# Designing a nanobody against a HicA family toxin

The binder in this study covers a mostly helical surface of a type II toxin-antitoxin system HicA family toxin from Actinomycetes. Two helical stretches and the loops beside them present a mixture of charged side chains, hydrophobic side chains and exposed backbone. The binder is a nanobody (VHH), a single antibody domain with three variable loops, CDR1 to CDR3. All structures and outcomes here come from computational prediction, and real binding may differ.

Target sequence: MPNFPACRGRELLAAVKRLGYTVTRQSGSHRTMEAPGRPRLLFSFHDNAEVPPGLVRKVLVRDIGLDVDTALDILKG

Starting nanobody: EVQLVESGGGLVQAGGSLRLSCVASGIIVSKHALAWYRQPPGNERDWVATIARSSTVYADSVKGRFTVSRDNAKNTLYLQMNSLEPEDTATYYCWDADTDIWGQGTLVTVSS

Predicted complex (target, then binder):
Amino acid sequence: MPNFPACRGRELLAAVKRLGYTVTRQSGSHRTMEAPGRPRLLFSFHDNAEVPPGLVRKVLVRDIGLDVDTALDILKG
Amino acid sequence: EVQLVESGGGLVQAGGSLRLSCVASGIIVSKHALAWYRQPPGNERDWVATIARSSTVYADSVKGRFTVSRDNAKNTLYLQMNSLEPEDTATYYCWDADTDIWGQGTLVTVSS
Repeated sequence: MPNFPACRGRELLAAVKRLGYTVTRQSGSHRTMEAPGRPRLLFSFHDNAEVPPGLVRKVLVRDIGLDVDTALDILKG
Repeated sequence: EVQLVESGGGLVQAGGSLRLSCVASGIIVSKHALAWYRQPPGNERDWVATIARSSTVYADSVKGRFTVSRDNAKNTLYLQMNSLEPEDTATYYCWDADTDIWGQGTLVTVSS
């Protein structure tokens, strides 16, 4: 029963970069992330902001489509 | 100093296979998230695959044809490329996500 951890904004950013995402547009804390063949992601948090577990899971599992174990592995680095 | 050195590139006919190596120093490959990227001539670098501690994720364009593996005793990352197509022609780079260090690349040319 893996619960997703909360993480800092920079940690979630690093996780999606490990999957080939890059920042294509940025306005303040709002970042557009794109990767070939993957859905566009819109982040609205600063690097040091706490990202709650539900949002972490949504991005990695629901939006990107990773299984839970892979998502947790990619998040850890 | 962290250093990544790719090798194994060359000329191969379409449908062929090739294995690339990335020898690491200054890091332990089993403790880092590592990735393969490629840069086709005249284009931007494209992500190919990432290997984390226990998981590997592939770009859709290479899934089923490319396999990433590690040899921890040799501190080396491999990219096994099968069923190569001309579109796979690129300089292939190894990247350490944790240190943001890139190798110098190895050229793969796939002829029709």

Residues are numbered sequentially along each chain, so the nanobody's numbers follow no antibody scheme. In the starting model, the target's Arg18 lies against the binder's Ala33 and Thr50 and forms a salt bridge with Asp98. The binder's framework residue Trp47 covers the target's Leu19, Gly20 and Arg38, while CDR2 reaches the helix carrying the target's Thr70 and Asp73.

Every swap is in the nanobody. Each variant is built on, and compared with, the best design so far, called the parent.

## Ala52Gly

What happens when Ala52 in CDR2 becomes glycine? The variant is predicted to bind worse. The alanine only grazes the target's Asp73 and Ile74, and with glycine the model cannot place the binder reliably. Losing the methyl group may remove a little packing and make the loop more flexible. The starting design remains the parent.

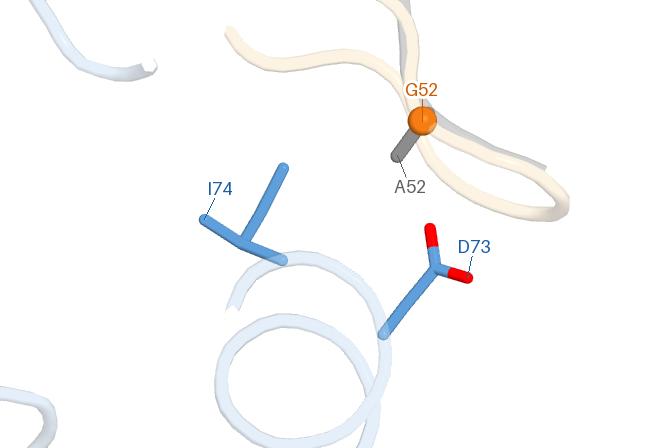
Ala52Gly beside the target's Asp73 and Ile74, with the old side chain in gray, the new one in orange and target residues in blue. The close-ups each come from a single predicted structure, whose polar contacts are dashed; the description keeps to bonds found in a majority of the models.

## Ala33Leu/Ser54Thr

How does the binder respond to Ala33Leu in CDR1 together with Ser54Thr in CDR2? It is predicted to bind far more weakly. In the parent, Ala33 rests against the target's Arg18, and Ser54 hydrogen-bonds to the target's Asp73 through both backbone and side chain. The variant has no dependable binding arrangement. Leucine could crowd the arginine, or threonine's extra methyl could disturb the loop, but the two effects cannot be separated. Neither swap is kept.

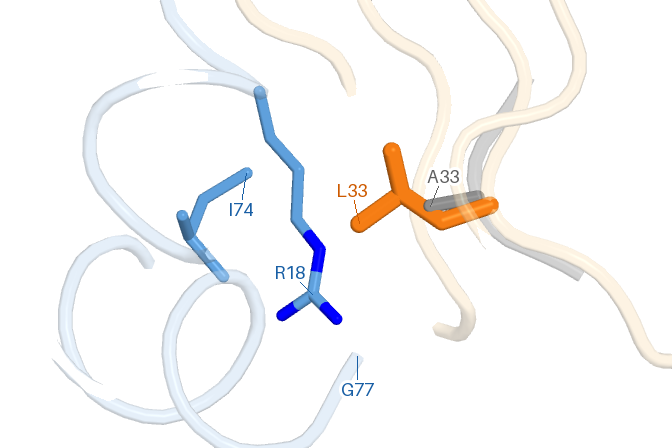
Ala33Leu with the target's Arg18, Ile74 and Gly77.

## Val57Leu

What does leucine do in place of Val57 in CDR2? The swap is expected to reduce affinity. Valine nestles against the target's Leu19 and Leu66, whereas the leucine variant's position on the target is uncertain. Both side chains are hydrophobic, so shape is the likelier issue: leucine is longer and branches farther from the backbone. Valine stays.

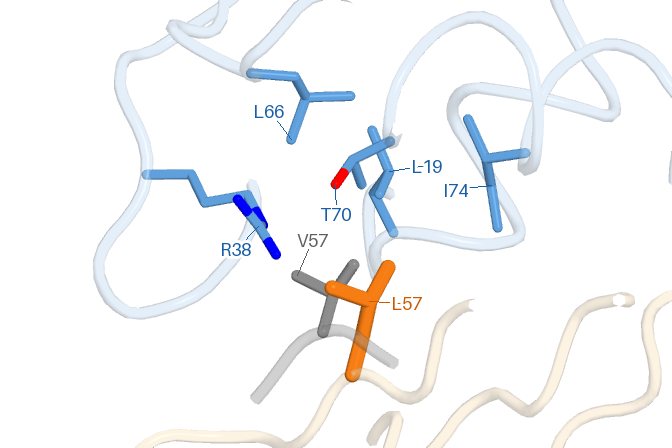
Val57Leu among the target's Leu19, Arg38, Leu66, Thr70 and Ile74.

## Ala52Met

How does methionine fare at position 52? Predicted binding is about the same. Methionine makes fuller contact with the target's Asp73 and Ile74 than alanine does, but the binder's Ser55 stops packing against the target's Thr70 and Asp73. The gain at one position may be offset by the loss nearby. The parent is unchanged.

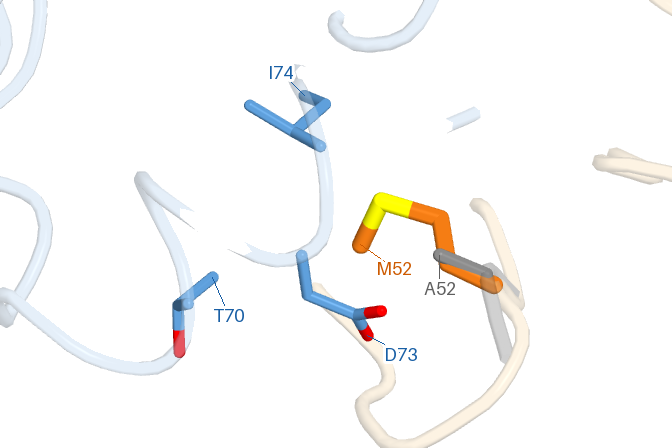
Ala52Met near the target's Thr70, Asp73 and Ile74.

## Ser55Gln

What follows from replacing Ser55 in CDR2 with glutamine? The variant is predicted to bind much worse. Serine sits against the target's Thr70 and Asp73, hydrogen-bonding to the aspartate with both its backbone and its hydroxyl. With glutamine, no convincing complex emerges. Glutamine can also donate hydrogen bonds, but its amide is probably too far from the backbone to reproduce this close fit. The swap is dropped.

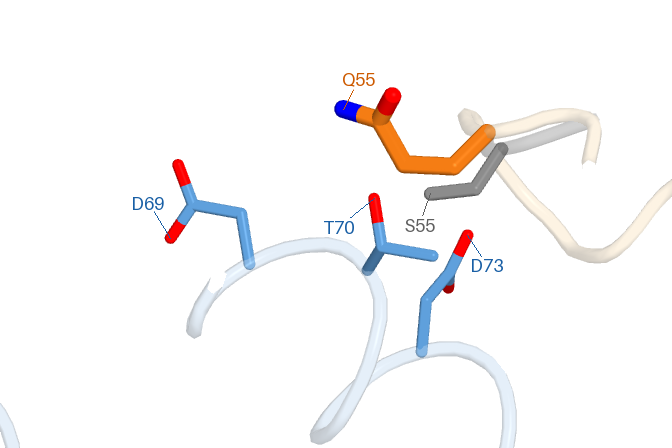
Ser55Gln beside the target's Asp69, Thr70 and Asp73.

## Ala97Ser

What is the effect of turning Ala97 in CDR3 into serine? This variant is predicted to bind much more tightly. Alanine only brushes the target's Arg18, while serine lies against it and forms a hydrogen bond. The binder's Ala33 also gains contact with the target's Gly77.

Arginine has several hydrogen-bond donors, so it can accommodate a new partner alongside the binder's Asp98. Serine plausibly suits the site because it supplies an acceptor with little added bulk. Ala97Ser becomes part of the parent.

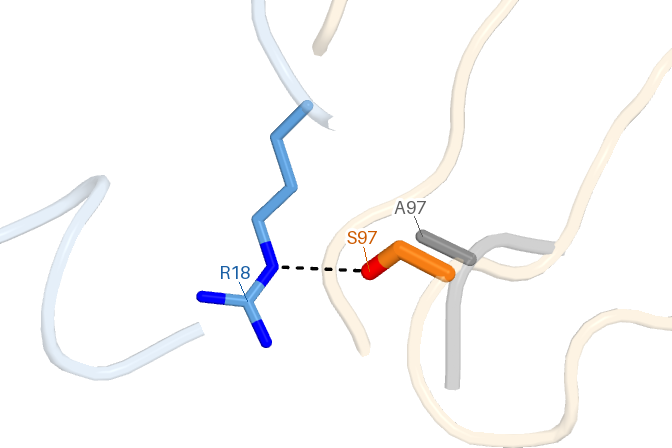
Ala97Ser next to the target's Arg18.

## Ala52Val/Thr99Asn

What comes of pairing Ala52Val in CDR2 with Thr99Asn in CDR3? Together they are expected to enhance affinity. In the current parent, Ala52 contacts the target's Asp73, and valine extends that contact to Ile74 and Gly77. The neighboring binder residue, Arg53, now lies along the target's Asp73 and Lys76 and hydrogen-bonds to the backbone of Gly77. In exchange, the binder's Val57 loses contact with the target's Ile74, and Ser97 no longer packs against the target's Arg18, though its hydrogen bond remains.

Neither threonine nor asparagine at position 99 touches the target consistently. The contacts therefore point toward the compact valine, but an indirect contribution from Asn99 cannot be excluded. Both swaps are carried forward.

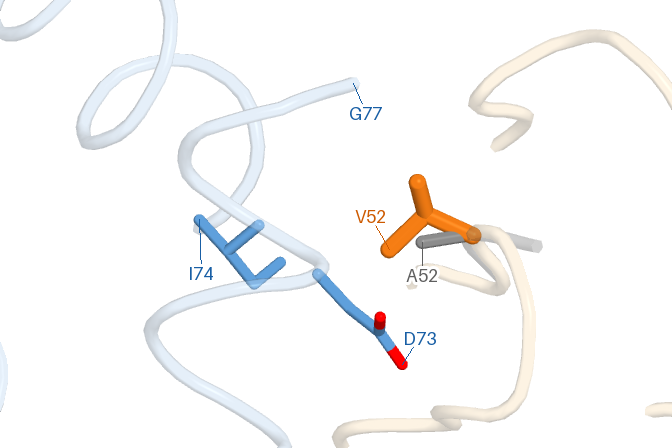
Ala52Val with the target's Asp73, Ile74 and Gly77.

## Thr50His/Ser55Asp

How do Thr50His and Ser55Asp, both in CDR2, behave together? The pair is predicted to bind far worse. Thr50 touches the target's Arg18 and hydrogen-bonds to its backbone, whereas His50 makes those kinds of contact with Leu19. Asp55 leaves the target's Thr70 and Asp73 for a salt bridge with Arg38 and contact with Leu66.

The binder has settled into a different orientation, so the new salt bridge comes in place of the parent's contacts. This variant alone cannot show which swap drives the shift, and both are discarded.

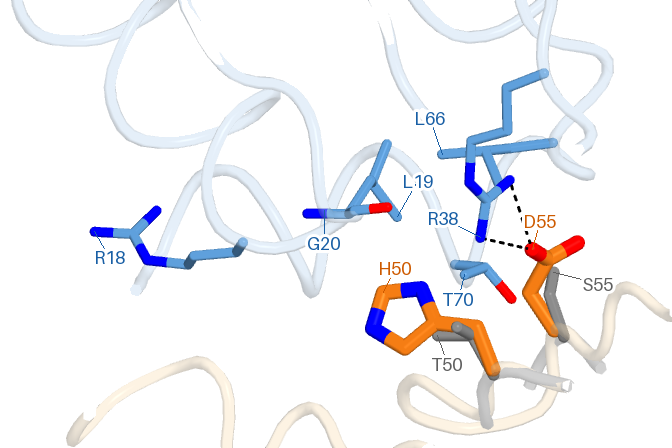
Thr50His/Ser55Asp with the old binder laid onto the new pose, showing the target's Arg18, Leu19, Arg38, Leu66 and Thr70.

## Ser54Lys

What changes when Ser54 becomes lysine? Predicted affinity is essentially unchanged. In this parent, Ser54 holds the target's Asp73 through a backbone hydrogen bond, which lysine preserves. The positive charge finds no salt bridge despite the acidic target residues nearby. A contact made by the backbone can survive a very different side chain, which probably explains the tolerance. The parent keeps serine.

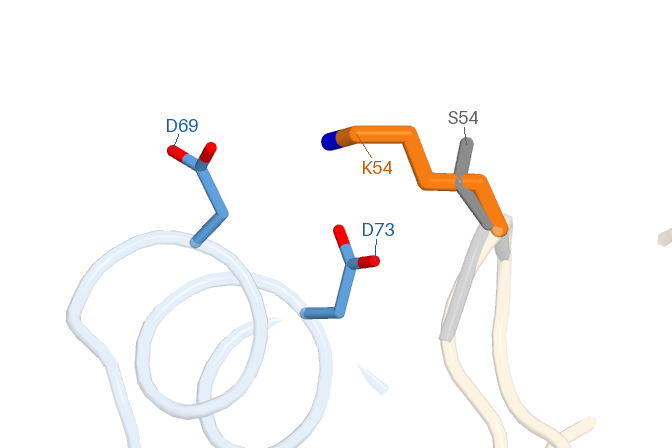
Ser54Lys near the target's Asp69 and Asp73.

## Ser54His/Ser55Tyr

What if the adjacent serines become histidine at 54 and tyrosine at 55? The variant is predicted to bind much more weakly. Both serines hydrogen-bond to the target's Asp73 in the parent, and with the two rings in their place the model finds no trustworthy fit. Crowding against the target helix is plausible, although the pair does not reveal each ring's share. Neither is retained.

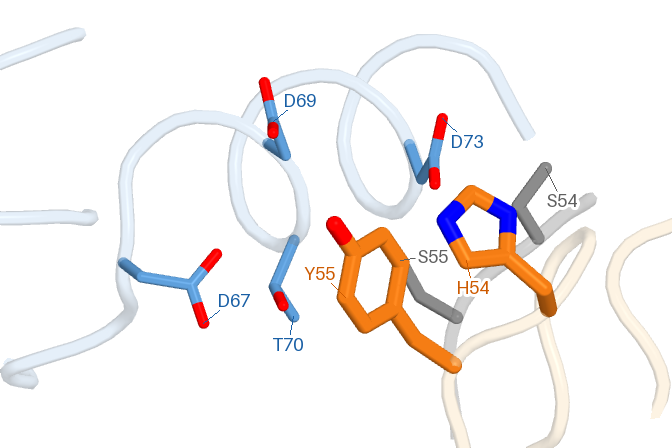
Ser54His/Ser55Tyr beside the target's Asp67, Asp69, Thr70 and Asp73.

## Ser55Leu

How does leucine perform at position 55? It is expected to reduce affinity sharply. Serine's close contacts with the target's Thr70 and Asp73 give way to a complex that cannot be modelled with confidence. Leucine is bulkier and has no hydroxyl to offer the aspartate, and either difference could matter. Ser55 remains.

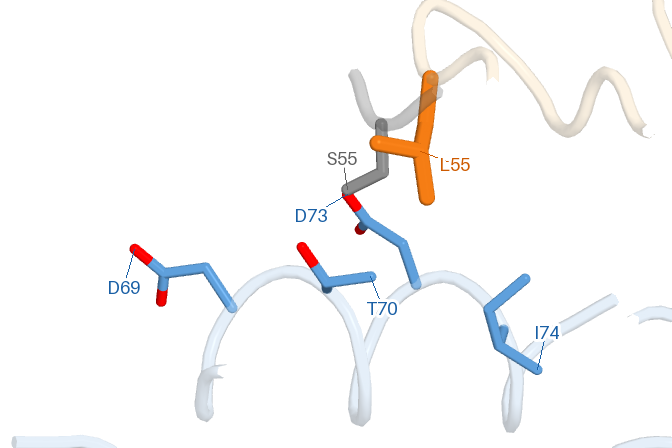
Ser55Leu among the target's Asp69, Thr70, Asp73 and Ile74.

## Ser54Lys/Ser97Ala

What results from combining Ser54Lys with a return to alanine at 97? The combination is predicted to bind worse. Lys54 again keeps the backbone hydrogen bond to the target's Asp73, but Ala97 loses serine's hydrogen bond to the target's Arg18 and scarcely reaches it. The binder's Ala33 also loses contact with the target's Gly77, and Trp47 loses a hydrogen bond to the backbone of the target's Arg18.

Because Ser54Lys alone makes little difference to the same parent, the decline most likely comes from removing the hydroxyl at 97. The parent keeps both serines.

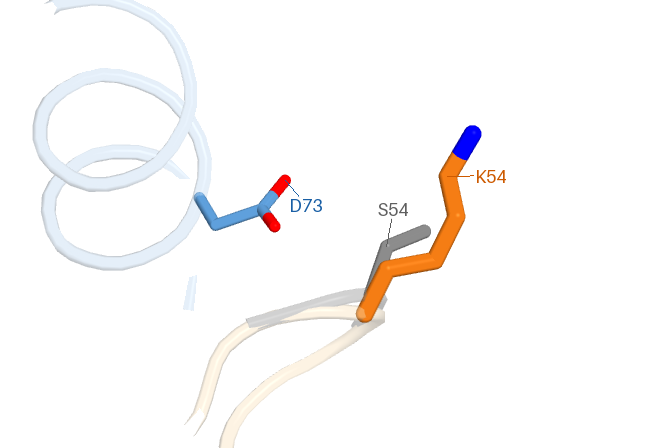
Ser54Lys with the target's Asp73.

## Ser55Asp

What does Ser55Asp do on its own? The variant is predicted to bind far worse. Aspartate still touches the target's Thr70, but it loses serine's hydrogen bonds to Asp73 and brings one negative charge close to another. The binder's Ser54 loses its bond to Asp73 too, and Thr50 no longer packs against the target's Arg18. A new hydrogen bond from the binder's Tyr37 to the backbone of the target's Lys17 evidently does not compensate.

Repulsion probably compounds the missing bonds. This swap alone is enough for a large predicted loss, so the earlier Thr50His/Ser55Asp result says little about histidine. Aspartate is not adopted.

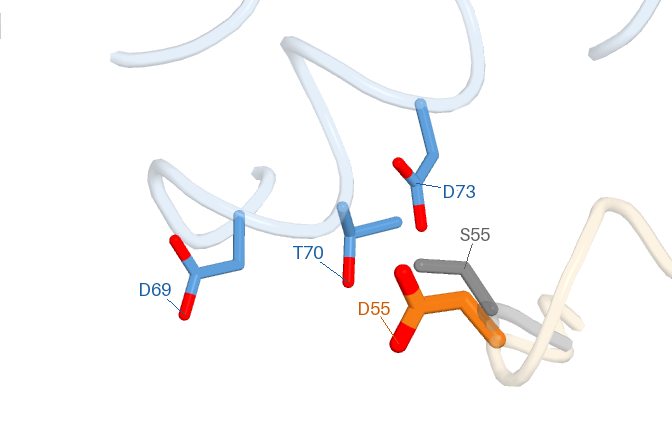
Ser55Asp near the target's Asp69, Thr70 and Asp73.

## Ser55Tyr

How does Ser55Tyr behave without a change at 54? Here the variant is predicted to bind far more weakly. Where serine fits against the target's Thr70 and Asp73, tyrosine leaves the binder without a well-defined placement. Tyrosine has a hydroxyl, but at the far end of a large ring, presumably out of position for serine's job. It could account for the Ser54His/Ser55Tyr result by itself, leaving the effect of His54 unknown. The parent stands.

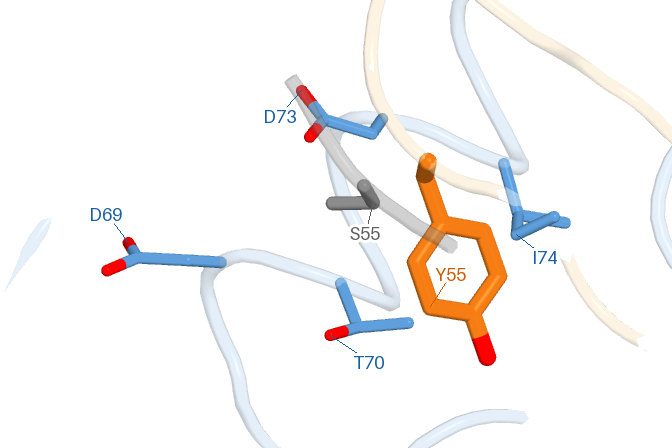
Ser55Tyr beside the target's Asp69, Thr70, Asp73 and Ile74.

## Ser55Glu

And what about glutamate at position 55? This swap is expected to reduce affinity greatly. Glutamate keeps contact with the target's Thr70 and Asp73 and even hydrogen-bonds to Thr70. However, its charge sits near Asp73, and the hydrogen bonds to that residue from binder positions 54 and 55 disappear.

Charge cannot be the whole explanation at this position, since neutral glutamine, leucine and tyrosine also fare poorly. The common thread appears to be the loss of a small side chain that donates a hydrogen bond close to the backbone. Serine is retained.

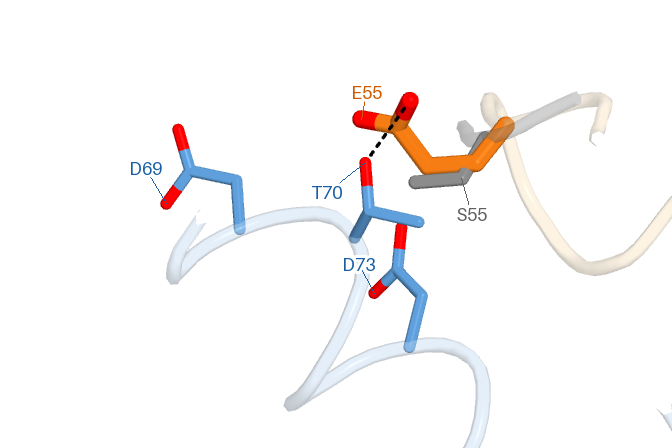
Ser55Glu with the target's Asp69, Thr70 and Asp73.

## Val52Thr

What happens when threonine replaces Val52? The variant is predicted to bind more weakly. Threonine keeps valine's contacts with the target's Ile74 and Gly77 but loses Asp73. The binder's Arg53 gains a backbone-to-backbone hydrogen bond with Gly77 while losing its packing against Asp73 and Lys76, and the binder's Ser54 loses its backbone bond to Asp73.

Threonine is nearly valine's shape, with a hydroxyl in place of one methyl. The result suggests that a nonpolar side chain seats this part of CDR2 better. Valine stays in the parent.

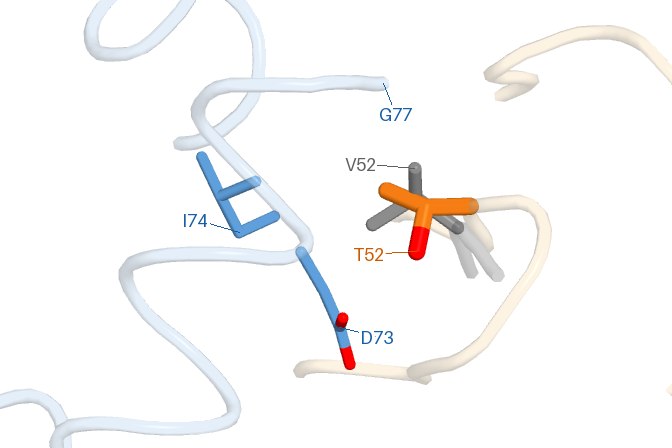
Val52Thr near the target's Asp73, Ile74 and Gly77.

## Thr50Val

What does the opposite exchange, threonine to valine, do at position 50? The variant is predicted to bind better. Valine keeps the contact with the target's Arg18 but gives up threonine's hydrogen bond to that residue's backbone. The binder's Ala33 also loses contact with the target's Gly77.

The contacts alone do not explain the gain. One possibility is that a methyl suits the hydrocarbon stretch of the arginine better than a hydroxyl, which must shed water on binding. Thr50Val joins the parent.

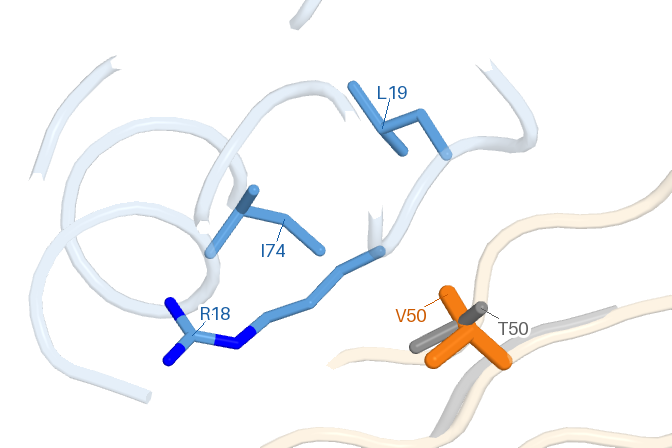
Thr50Val among the target's Arg18, Leu19 and Ile74.

## Arg53Pro

How does proline do in place of Arg53 in CDR2? It is expected to reduce affinity. Arginine lies along the target's Asp73 and Lys76 and hydrogen-bonds to the backbone of Gly77, whereas proline merely touches Gly77. The binder's Ser54 trades its hydrogen bonds to Asp73 for simple contact, and Ser55 loses the target's Thr70, although Val57 regains the target's Ile74.

Proline lacks arginine's reach and restricts the backbone, which may explain why the disturbance spreads along the loop. Arginine is kept.

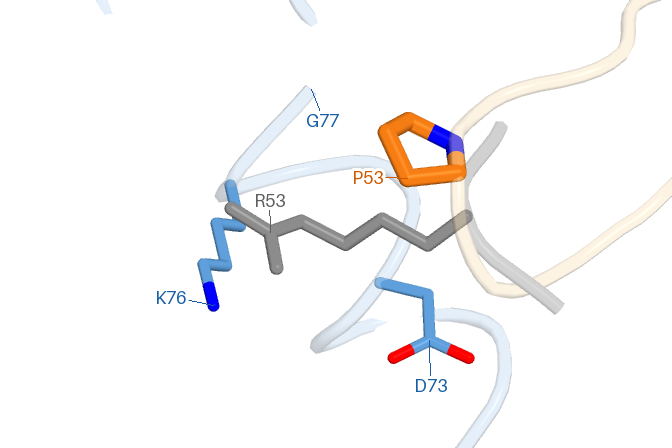
Arg53Pro beside the target's Asp73, Lys76 and Gly77.

## The resulting design

The best design overall carries Thr50Val/Ala52Val/Ala97Ser/Thr99Asn. It is predicted to bind much more tightly than the starting nanobody, and its interface is modelled with confidence.

Final nanobody: EVQLVESGGGLVQAGGSLRLSCVASGIIVSKHALAWYRQPPGNERDWVAVIVRSSTVYADSVKGRFTVSRDNAKNTLYLQMNSLEPEDTATYYCWDSDNDIWGQGTLVTVSS

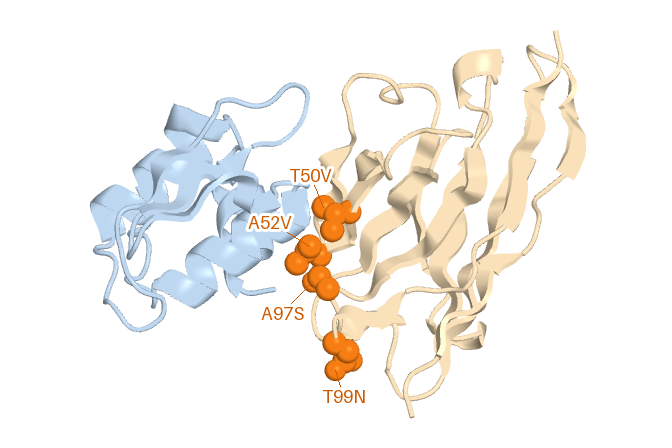
The whole final complex, with the target in pale blue, the binder in pale orange and side chains that differ from the start as orange spheres.

## What this target wants from a binder

The predictions favor a binder that holds two target residues, Arg18 and Asp73. Around Arg18, they favor a small hydrogen-bond acceptor at binder position 97, where serine gives the clearest single gain, and nonpolar valine over threonine at 50. Asp98 supplies a salt bridge, Ala33 adds close contact, and Trp47 bonds to the arginine's backbone while covering the target's Leu19, Gly20 and Arg38. Those three binder residues are never varied alone, so their importance is inferred from contacts.

Around the target's Asp73, the predictions favor serine at binder position 55 over every replacement tried. Position 54 works largely through its backbone and tolerates lysine. Arg53 reaches along the end of the target helix to Gly77, and compact, hydrophobic valines suit position 52, against the target's Ile74, and position 57, against its Leu19 and Leu66. Asn99 has no demonstrated role of its own.

The models argue against bulky or acidic side chains at 55, glycine or threonine at 52, proline at 53, leucine at 57 and removal of the hydroxyl at 97. Overall, they favor small, closely fitting side chains that preserve the hydrogen bonds to the side chains of the target's Arg18 and Asp73.